# Antibody Fv designs against the copper chaperone PCu(A)C from an Acetobacteraceae bacterium

Target: MRWAAAGFLAASVAAVPAAAEGAIDVSRAWTPAVGQARVDAPIYMTVTNHGDAPDSLVRVRCPADLADATEKHATDRGEGGTAMREVKSLAVPAGGTVTLAPDGSHLMLLNVREPLREGQTFRCSLVFQKAGTIPVEVRVAPGGAKEAP

Starting Fv, heavy (HC) and light (LC) chains each numbered sequentially: VH: EVQLQESGPSLVKPSQTLSLTCSVTGDSVTRGEKSWIRKFPGNKLEYMGYIDHNGDTYYHPSLKSRISITRDTSKNQYYLQLNSVTTEDTATYYCASGGVLVWGAGTTVTVSS VL: DIVLTQSPATLSVTPGDSVSLSCRASQSVYTFLHWYQQKSHESPRLLIKYAGTLVSGIPSRFSGSGSGTDFTLSINSVETEDFGMYFCQQVLPEFATFGGGTKLEIK

Modelled complex:
Amino acid sequence: MRWAAAGFLAASVAAVPAAAEGAIDVSRAWTPAVGQARVDAPIYMTVTNHGDAPDSLVRVRCPADLADATEKHATDRGEGGTAMREVKSLAVPAGGTVTLAPDGSHLMLLNVREPLREGQTFRCSLVFQKAGTIPVEVRVAPGGAKEAP
Amino acid sequence: EVQLQESGPSLVKPSQTLSLTCSVTGDSVTRGEKSWIRKFPGNKLEYMGYIDHNGDTYYHPSLKSRISITRDTSKNQYYLQLNSVTTEDTATYYCASGGVLVWGAGTTVTVSS
Amino acid sequence: DIVLTQSPATLSVTPGDSVSLSCRASQSVYTFLHWYQQKSHESPRLLIKYAGTLVSGIPSRFSGSGSGTDFTLSINSVETEDFGMYFCQQVLPEFATFGGGTKLEIK
């Protein structure tokens, strides 16, 4: 109805393209310390979609000198226990919050190059299908931590 | 120490396919992202695309219809194919690892009849 | 695409001078910005990663600063080996983009 008043067919196209800044908020990004190189390390965080359209995390890029790669993992629970698998995307519903946590879906640094020491921080880029690229500062928590520092 | 070396033809005719090889030593070709970048006459740099640790490829939209990046892990090499070249594809081509933290020496390719 | 604008295009100096090179981004790239040096007939060499982190093996006369949209590469007391091209690169979005370069040349 609003589009018809202005006479634009493009009124629906005025919906923000992939540059809807502020729709996705990422907070409390962390990883537990690891005492040795050449192990995998998880990354946990809270992702909130303030927008009215669903979005998906489609790629994670962390510093190339930190680890060999970064993957997105879903955690499946079944009668055989808990299993992790790599996924192509992690959905974030419109108006929803997704918590990446030790017993749930998470990101994984593969084969870290050096130990990750408590108090260290590093930056990764999260690429969302609609919101685009969002930087995230990841904080290294105490070893064995189960929650954000 | 990671080293990258480009190889391939220095002259390609218009409408042909440009094929280049990057040989990686000192690290696995599957470590991190492996990229192709080119530098045009006049010093303009263009990031063409990359292949990730899983072998998935990502191409700059301006090249997506013409570019292919592949790899051979047994040879520790990755490759560029650029189809249907024109004189505007004349450039120095670089392979790069870790995003763009480490660059090869570059190979100059001229597209001319 | 994020546009990086480098200035000046050419900077003519005498060895021993201290200089600053500017890189400005069309939108915030936070600290996801690298600086490269490229001498004639050589590959680019990474100098500064993530706006301000000096790469191992690069002389301490090089430094980087800035965040968001405005970035500076500084060279204290330019040496004759420093002449050449300098490029900034943003690494925030999926495909890196490069500045047009600044040529540092002897006066």

All structures and binding effects are predicted from modelled interfaces, not measured.

## HC H53Y + LC L92Q

The H53Y + L92Q variant is predicted to lose much of its affinity. In the baseline, initially the starting Fv, HC His53 (CDR-H2) rests on target Ala69 and hydrogen-bonds to Glu71, while LC Leu92 (CDR-L3) lies against target Thr133 and Pro135. The variant cannot be placed reliably, perhaps because tyrosine is too large or glutamine too polar.

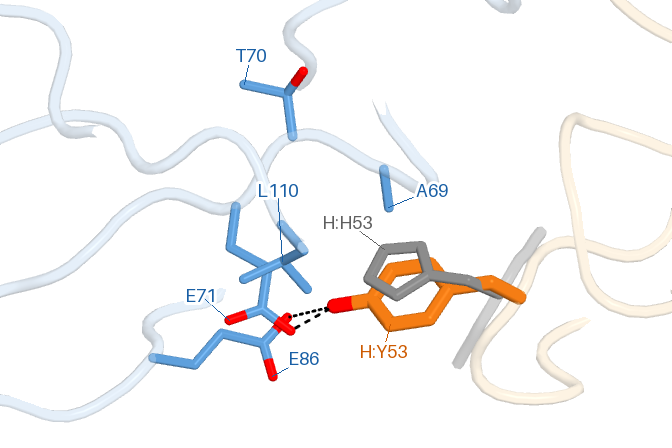
HC H53Y near target Ala69, Glu71 and Glu86, with the old side chain gray, the new orange and target residues blue. Here and below, any dashes link polar atoms that lie close in one sampled model; a bond that most other predictions lack is treated as absent in the text.

## HC H53M + LC L92F

Set against the baseline, this design is a far weaker predicted binder, again without a dependable structure. Methionine cannot reproduce the hydrogen bond to target Glu71, and phenylalanine, though nonpolar, may fit poorly against Pro135.

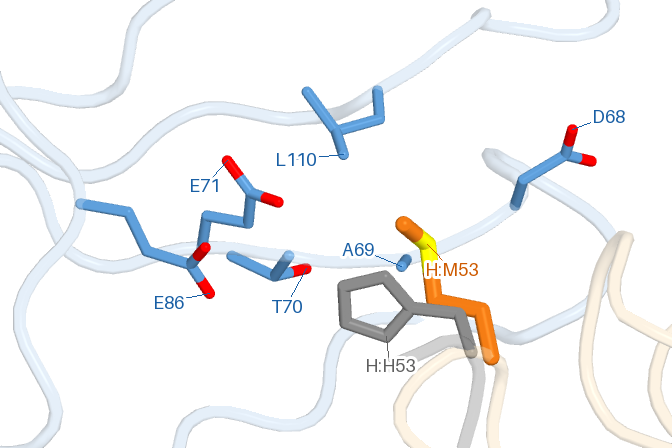
HC H53M near target Ala69, Glu71 and Leu110.

## HC Y58R + LC E94Q

With Y58R + E94Q, predicted binding worsens sharply and the placement is uncertain. Both original residues engage target Arg59: HC Tyr58 (CDR-H2) by packing and hydrogen bonding, LC Glu94 (CDR-L3) by packing and a salt bridge. Adding positive charge while removing negative charge probably disfavors this site.

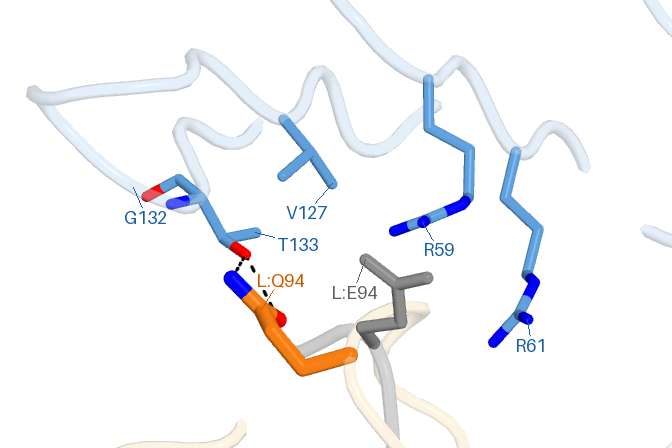
LC E94Q near target Arg59 and Arg61.

## HC E33A + HC D56E

This variant is expected to lose substantial affinity and yields no reliable complex. HC Ala33 (CDR-H1) cannot keep the salt bridge to target Arg61, and lengthening HC Asp56 (CDR-H2) may disturb its pairing with target Lys88.

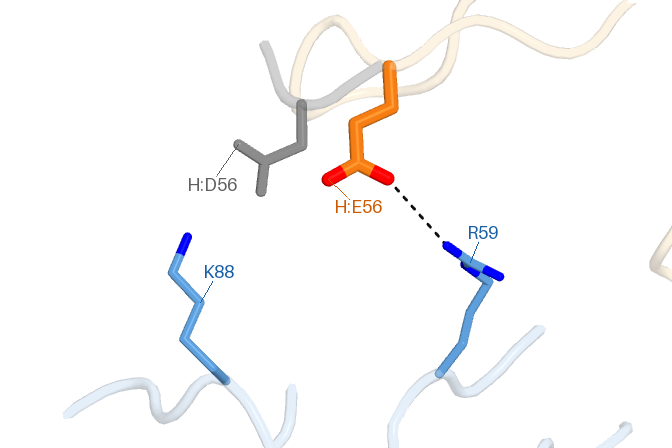
HC D56E near target Arg59 and Lys88.

## HC R31K + LC Y50R

This design is predicted to bind about as well as the baseline, which stands. HC Arg31 (CDR-H1) pairs with target Asp68 but sits near the like-charged Arg113; lysine only grazes Asp68. LC position 50 (CDR-L2) trades packing on target Pro63 for salt bridges to Asp65 and Glu114. The binder shifts, losing the HC Gly32 backbone bond to target Asp68, so gains and losses may cancel.

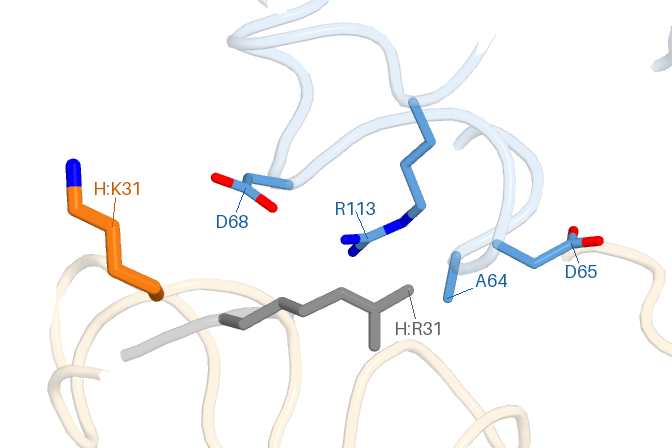
HC R31K near target Asp68 and Arg113.

## HC D27E + HC E33Q

Here computed binding deteriorates greatly, with no trustworthy arrangement. HC Asp27 (CDR-H1) only brushes target Arg113, whereas HC Glu33 pairs with target Arg61. Glutamine preserves size but not charge, suggesting, alongside E33A, that the charge matters.

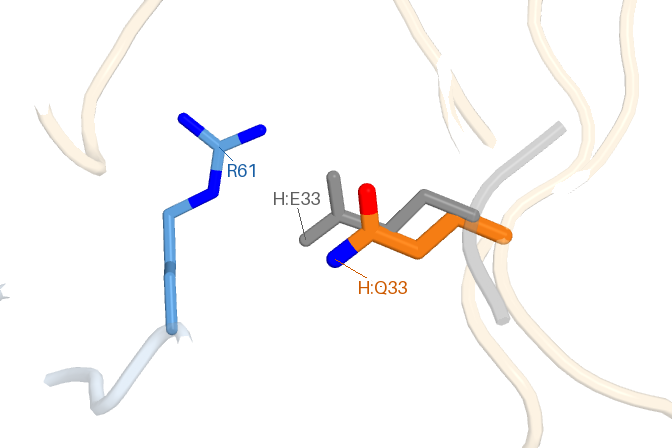
HC E33Q near target Arg61, with the variant overlaid on the earlier design's pose.

## HC Y58L + HC G98P + LC E94D + LC A96W

This variant roughly keeps its predicted affinity and is not adopted. HC Leu58 loses target Arg59, but the shorter LC Asp94 retains its salt bridge there. LC Trp96 (CDR-L3) adds packing on target Arg61, and HC Pro98 (CDR-H3), like glycine, skims target Ala64. HC Tyr58 thus appears replaceable in this combination.

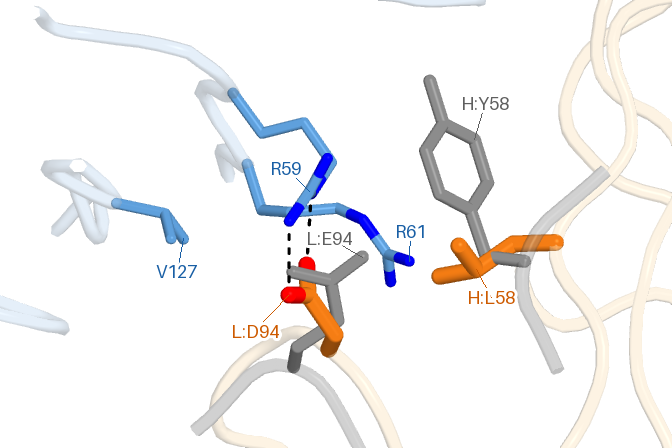
LC E94D and HC Y58L near target Arg59 and Arg61.

## HC Y58D + HC G98A + LC F32N + LC P93E

Relative to the baseline, this design is a weaker predicted binder. LC Phe32 (CDR-L1) covers target Arg123, Cys124 and Pro135, whereas the smaller asparagine hardly reaches Arg123. LC Glu93 (CDR-L3) lacks proline's backbone hydrogen bond to target Arg61, HC Asp58 makes no lasting contact, and HC Ala98 adds none. Lost aromatic packing plausibly contributes.

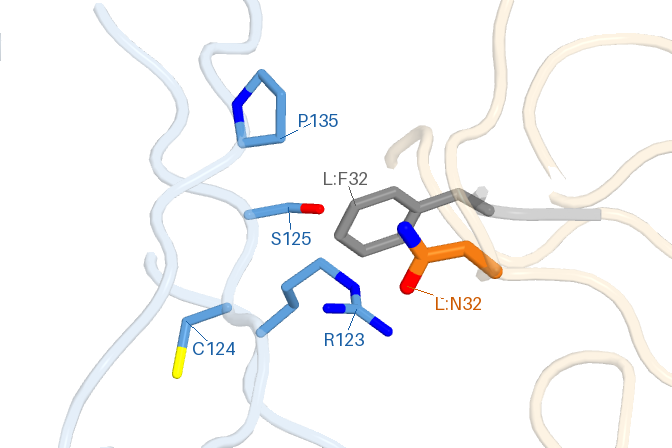
LC F32N near target Arg123, Cys124 and Pro135.

## HC Y58W + LC E94Y

For Y58W + E94Y, modelled binding falls steeply and the complex is poorly defined. Larger rings may crowd target Arg59, and tyrosine, like glutamine earlier, removes the negative charge at LC position 94.

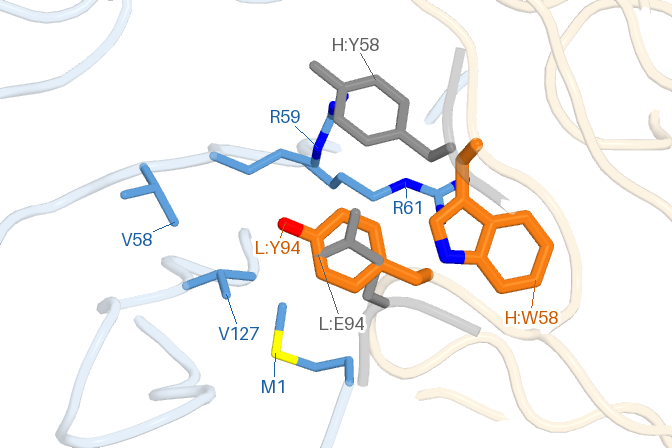
LC E94Y and HC Y58W near target Arg59 and Arg61.

## HC R31K + LC T31D

This variant is predicted to gain affinity and becomes the baseline. LC Thr31 (CDR-L1) scarcely meets target Arg123; aspartate packs against it and forms a salt bridge. HC Lys31 stays on target Asp68, with its like-charge neighbor now Arg38 rather than Arg113, while HC Tyr58 loses its hydrogen bond to target Arg59. The new charge pair is a likely, though not isolated, cause.

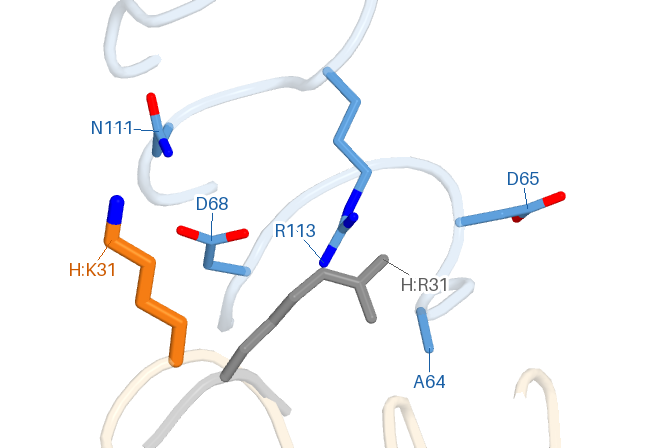
HC R31K near target Asp68 and Arg113.

## LC Y30H + LC V55N

Compared with the new baseline, this design is a stronger predicted binder and replaces it. LC His30 (CDR-L1) lies on target Pro135 as tyrosine does, and LC position 55 (CDR-L2) has no persistent target contact either way. The contacts do not explain the gain.

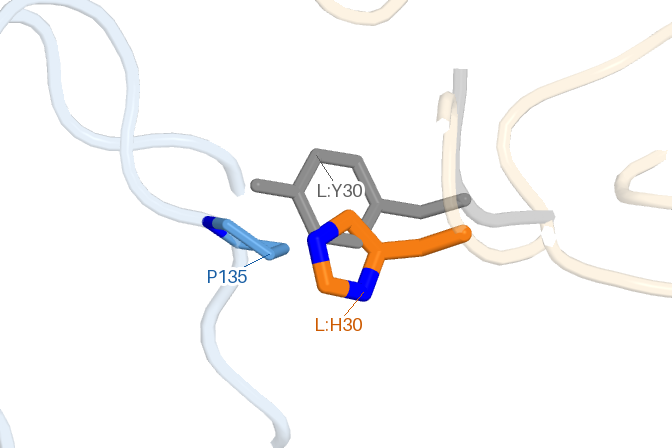
LC Y30H beside target Pro135.

## HC G32Y + HC G98V

With these mutations, predicted binding worsens. HC Tyr32 (CDR-H1) keeps glycine's backbone bond to target Asp68, packs on Ala64, Ala67, Asp68 and Arg113, and hydrogen-bonds to Ala64 and Arg113. However, HC Val98 leaves target Ala64, HC Leu101 loses target Asp65, and LC Tyr50 loses target Arg123. Added bulk may unsettle neighboring contacts.

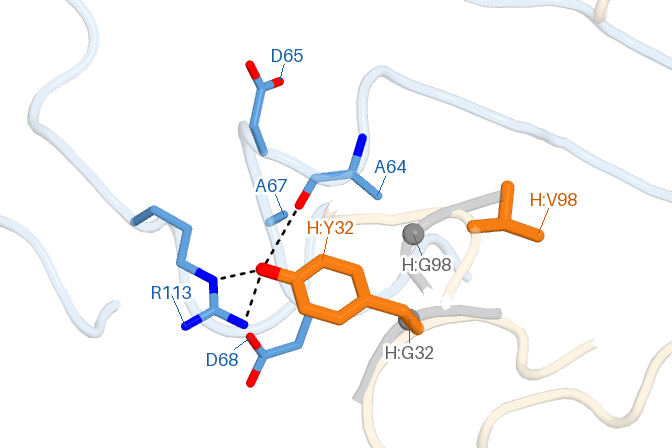
HC G32Y and HC G98V near target Ala64, Asp68 and Arg113.

## HC Y50M + HC G98K

This variant is expected to lose affinity. HC Tyr50 (CDR-H2) hydrogen-bonds to target Arg59 and packs on Arg61; methionine, lacking ring and hydroxyl, makes only glancing contact with Arg59. HC Lys98 brings positive charge near target Arg113. Either could outweigh a new salt bridge between HC Glu33 and target Arg59.

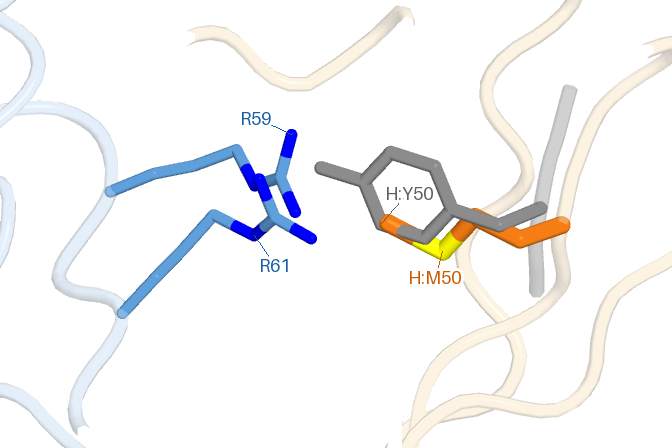
HC Y50M near target Arg59 and Arg61.

## HC K31Q + HC G32Y + LC H30Y + LC Y50W

Against the baseline, this design is a weaker predicted binder. HC Gln31 escapes the like charge of target Arg38 but exchanges a salt bridge to Asp68 for a hydrogen bond. HC Tyr32 again packs broadly, LC Tyr30 stays on target Pro135, and LC Trp50 touches target Pro63 as well as Arg123. The extra packing brings no net benefit, and no single cause is established.

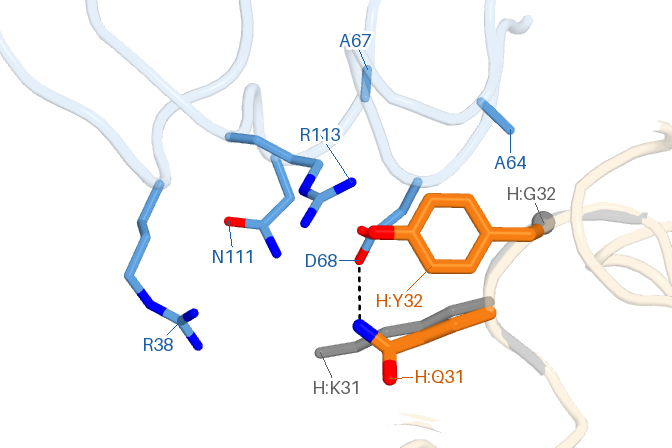
HC G32Y and HC K31Q near target Arg38, Asp68 and Arg113.

## HC G98P + HC L101I + LC V91S + LC E94D

With this combination, predicted binding improves, and all four mutations are retained. HC Pro98 now packs on target Ala64, and HC Ile101 (CDR-H3) preserves leucine's contacts with Ala64 and Asp65. LC Asp94 packs less on target Arg59 but keeps that salt bridge and the backbone bond to Arg61. LC position 91 (CDR-L3) remains without steady contact. Proline may help by stiffening its loop, although G98P + E94D gave no net gain with different partners earlier.

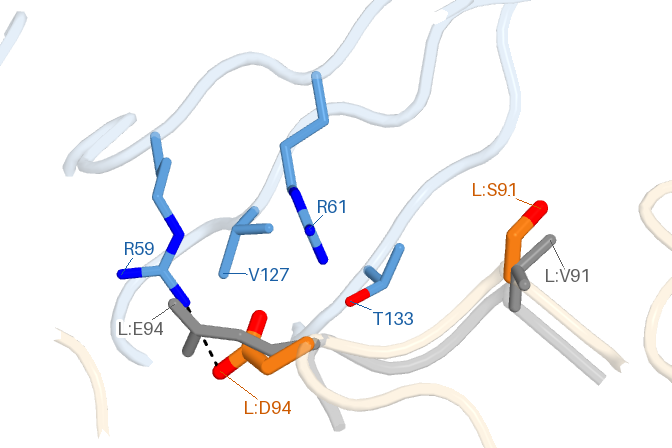
LC E94D and LC V91S near target Arg59, Arg61 and Thr133.

## What the predictions favor

The best design carries HC R31K + G98P + L101I and LC Y30H + T31D + V55N + V91S + E94D, and is predicted to bind far better than the starting Fv.

Final Fv: VH: EVQLQESGPSLVKPSQTLSLTCSVTGDSVTKGEKSWIRKFPGNKLEYMGYIDHNGDTYYHPSLKSRISITRDTSKNQYYLQLNSVTTEDTATYYCASPGVIVWGAGTTVTVSS VL: DIVLTQSPATLSVTPGDSVSLSCRASQSVHDFLHWYQQKSHESPRLLIKYAGTLNSGIPSRFSGSGSGTDFTLSINSVETEDFGMYFCQQSLPDFATFGGGTKLEIK

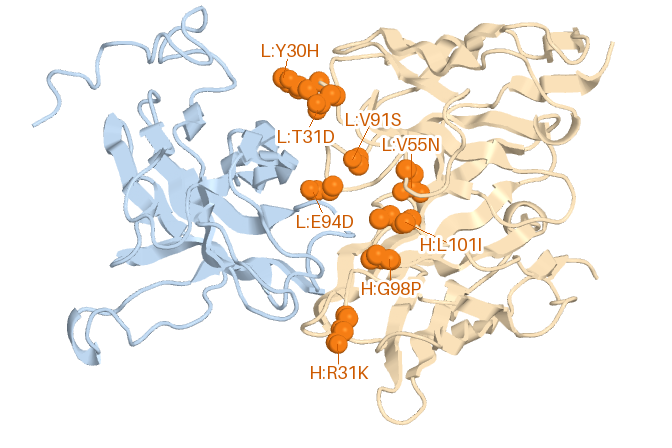
The final complex, with the target pale blue, the binder pale orange and side chains differing from the start as orange spheres.

Because mutations were tested in groups, individual preferences are inferences. The predictions favor acidic side chains facing the target's basic ones: HC Glu33 at Arg61, LC Asp94 at Arg59, LC Asp31 at Arg123, HC Asp56 at Lys88 and HC Asp27 at Arg113. Conversely, HC Lys31 and framework LC Lys49 meet target Asp68 and Asp65.

They also favor hydrogen bonds from HC His53 to target Glu71 and HC Tyr50 to target Arg59, with LC His30, Phe32 and Leu92 packed around target Pro135, and compact, nonpolar HC Pro98 and Ile101 on target Ala64.

Designs fare worse when they neutralize HC Glu33 or LC position 94, replace HC His53 together with LC Leu92, remove the ring at LC Phe32 or HC Tyr50, put tyrosine at HC position 32, or add positive charge near target Arg59 or Arg113.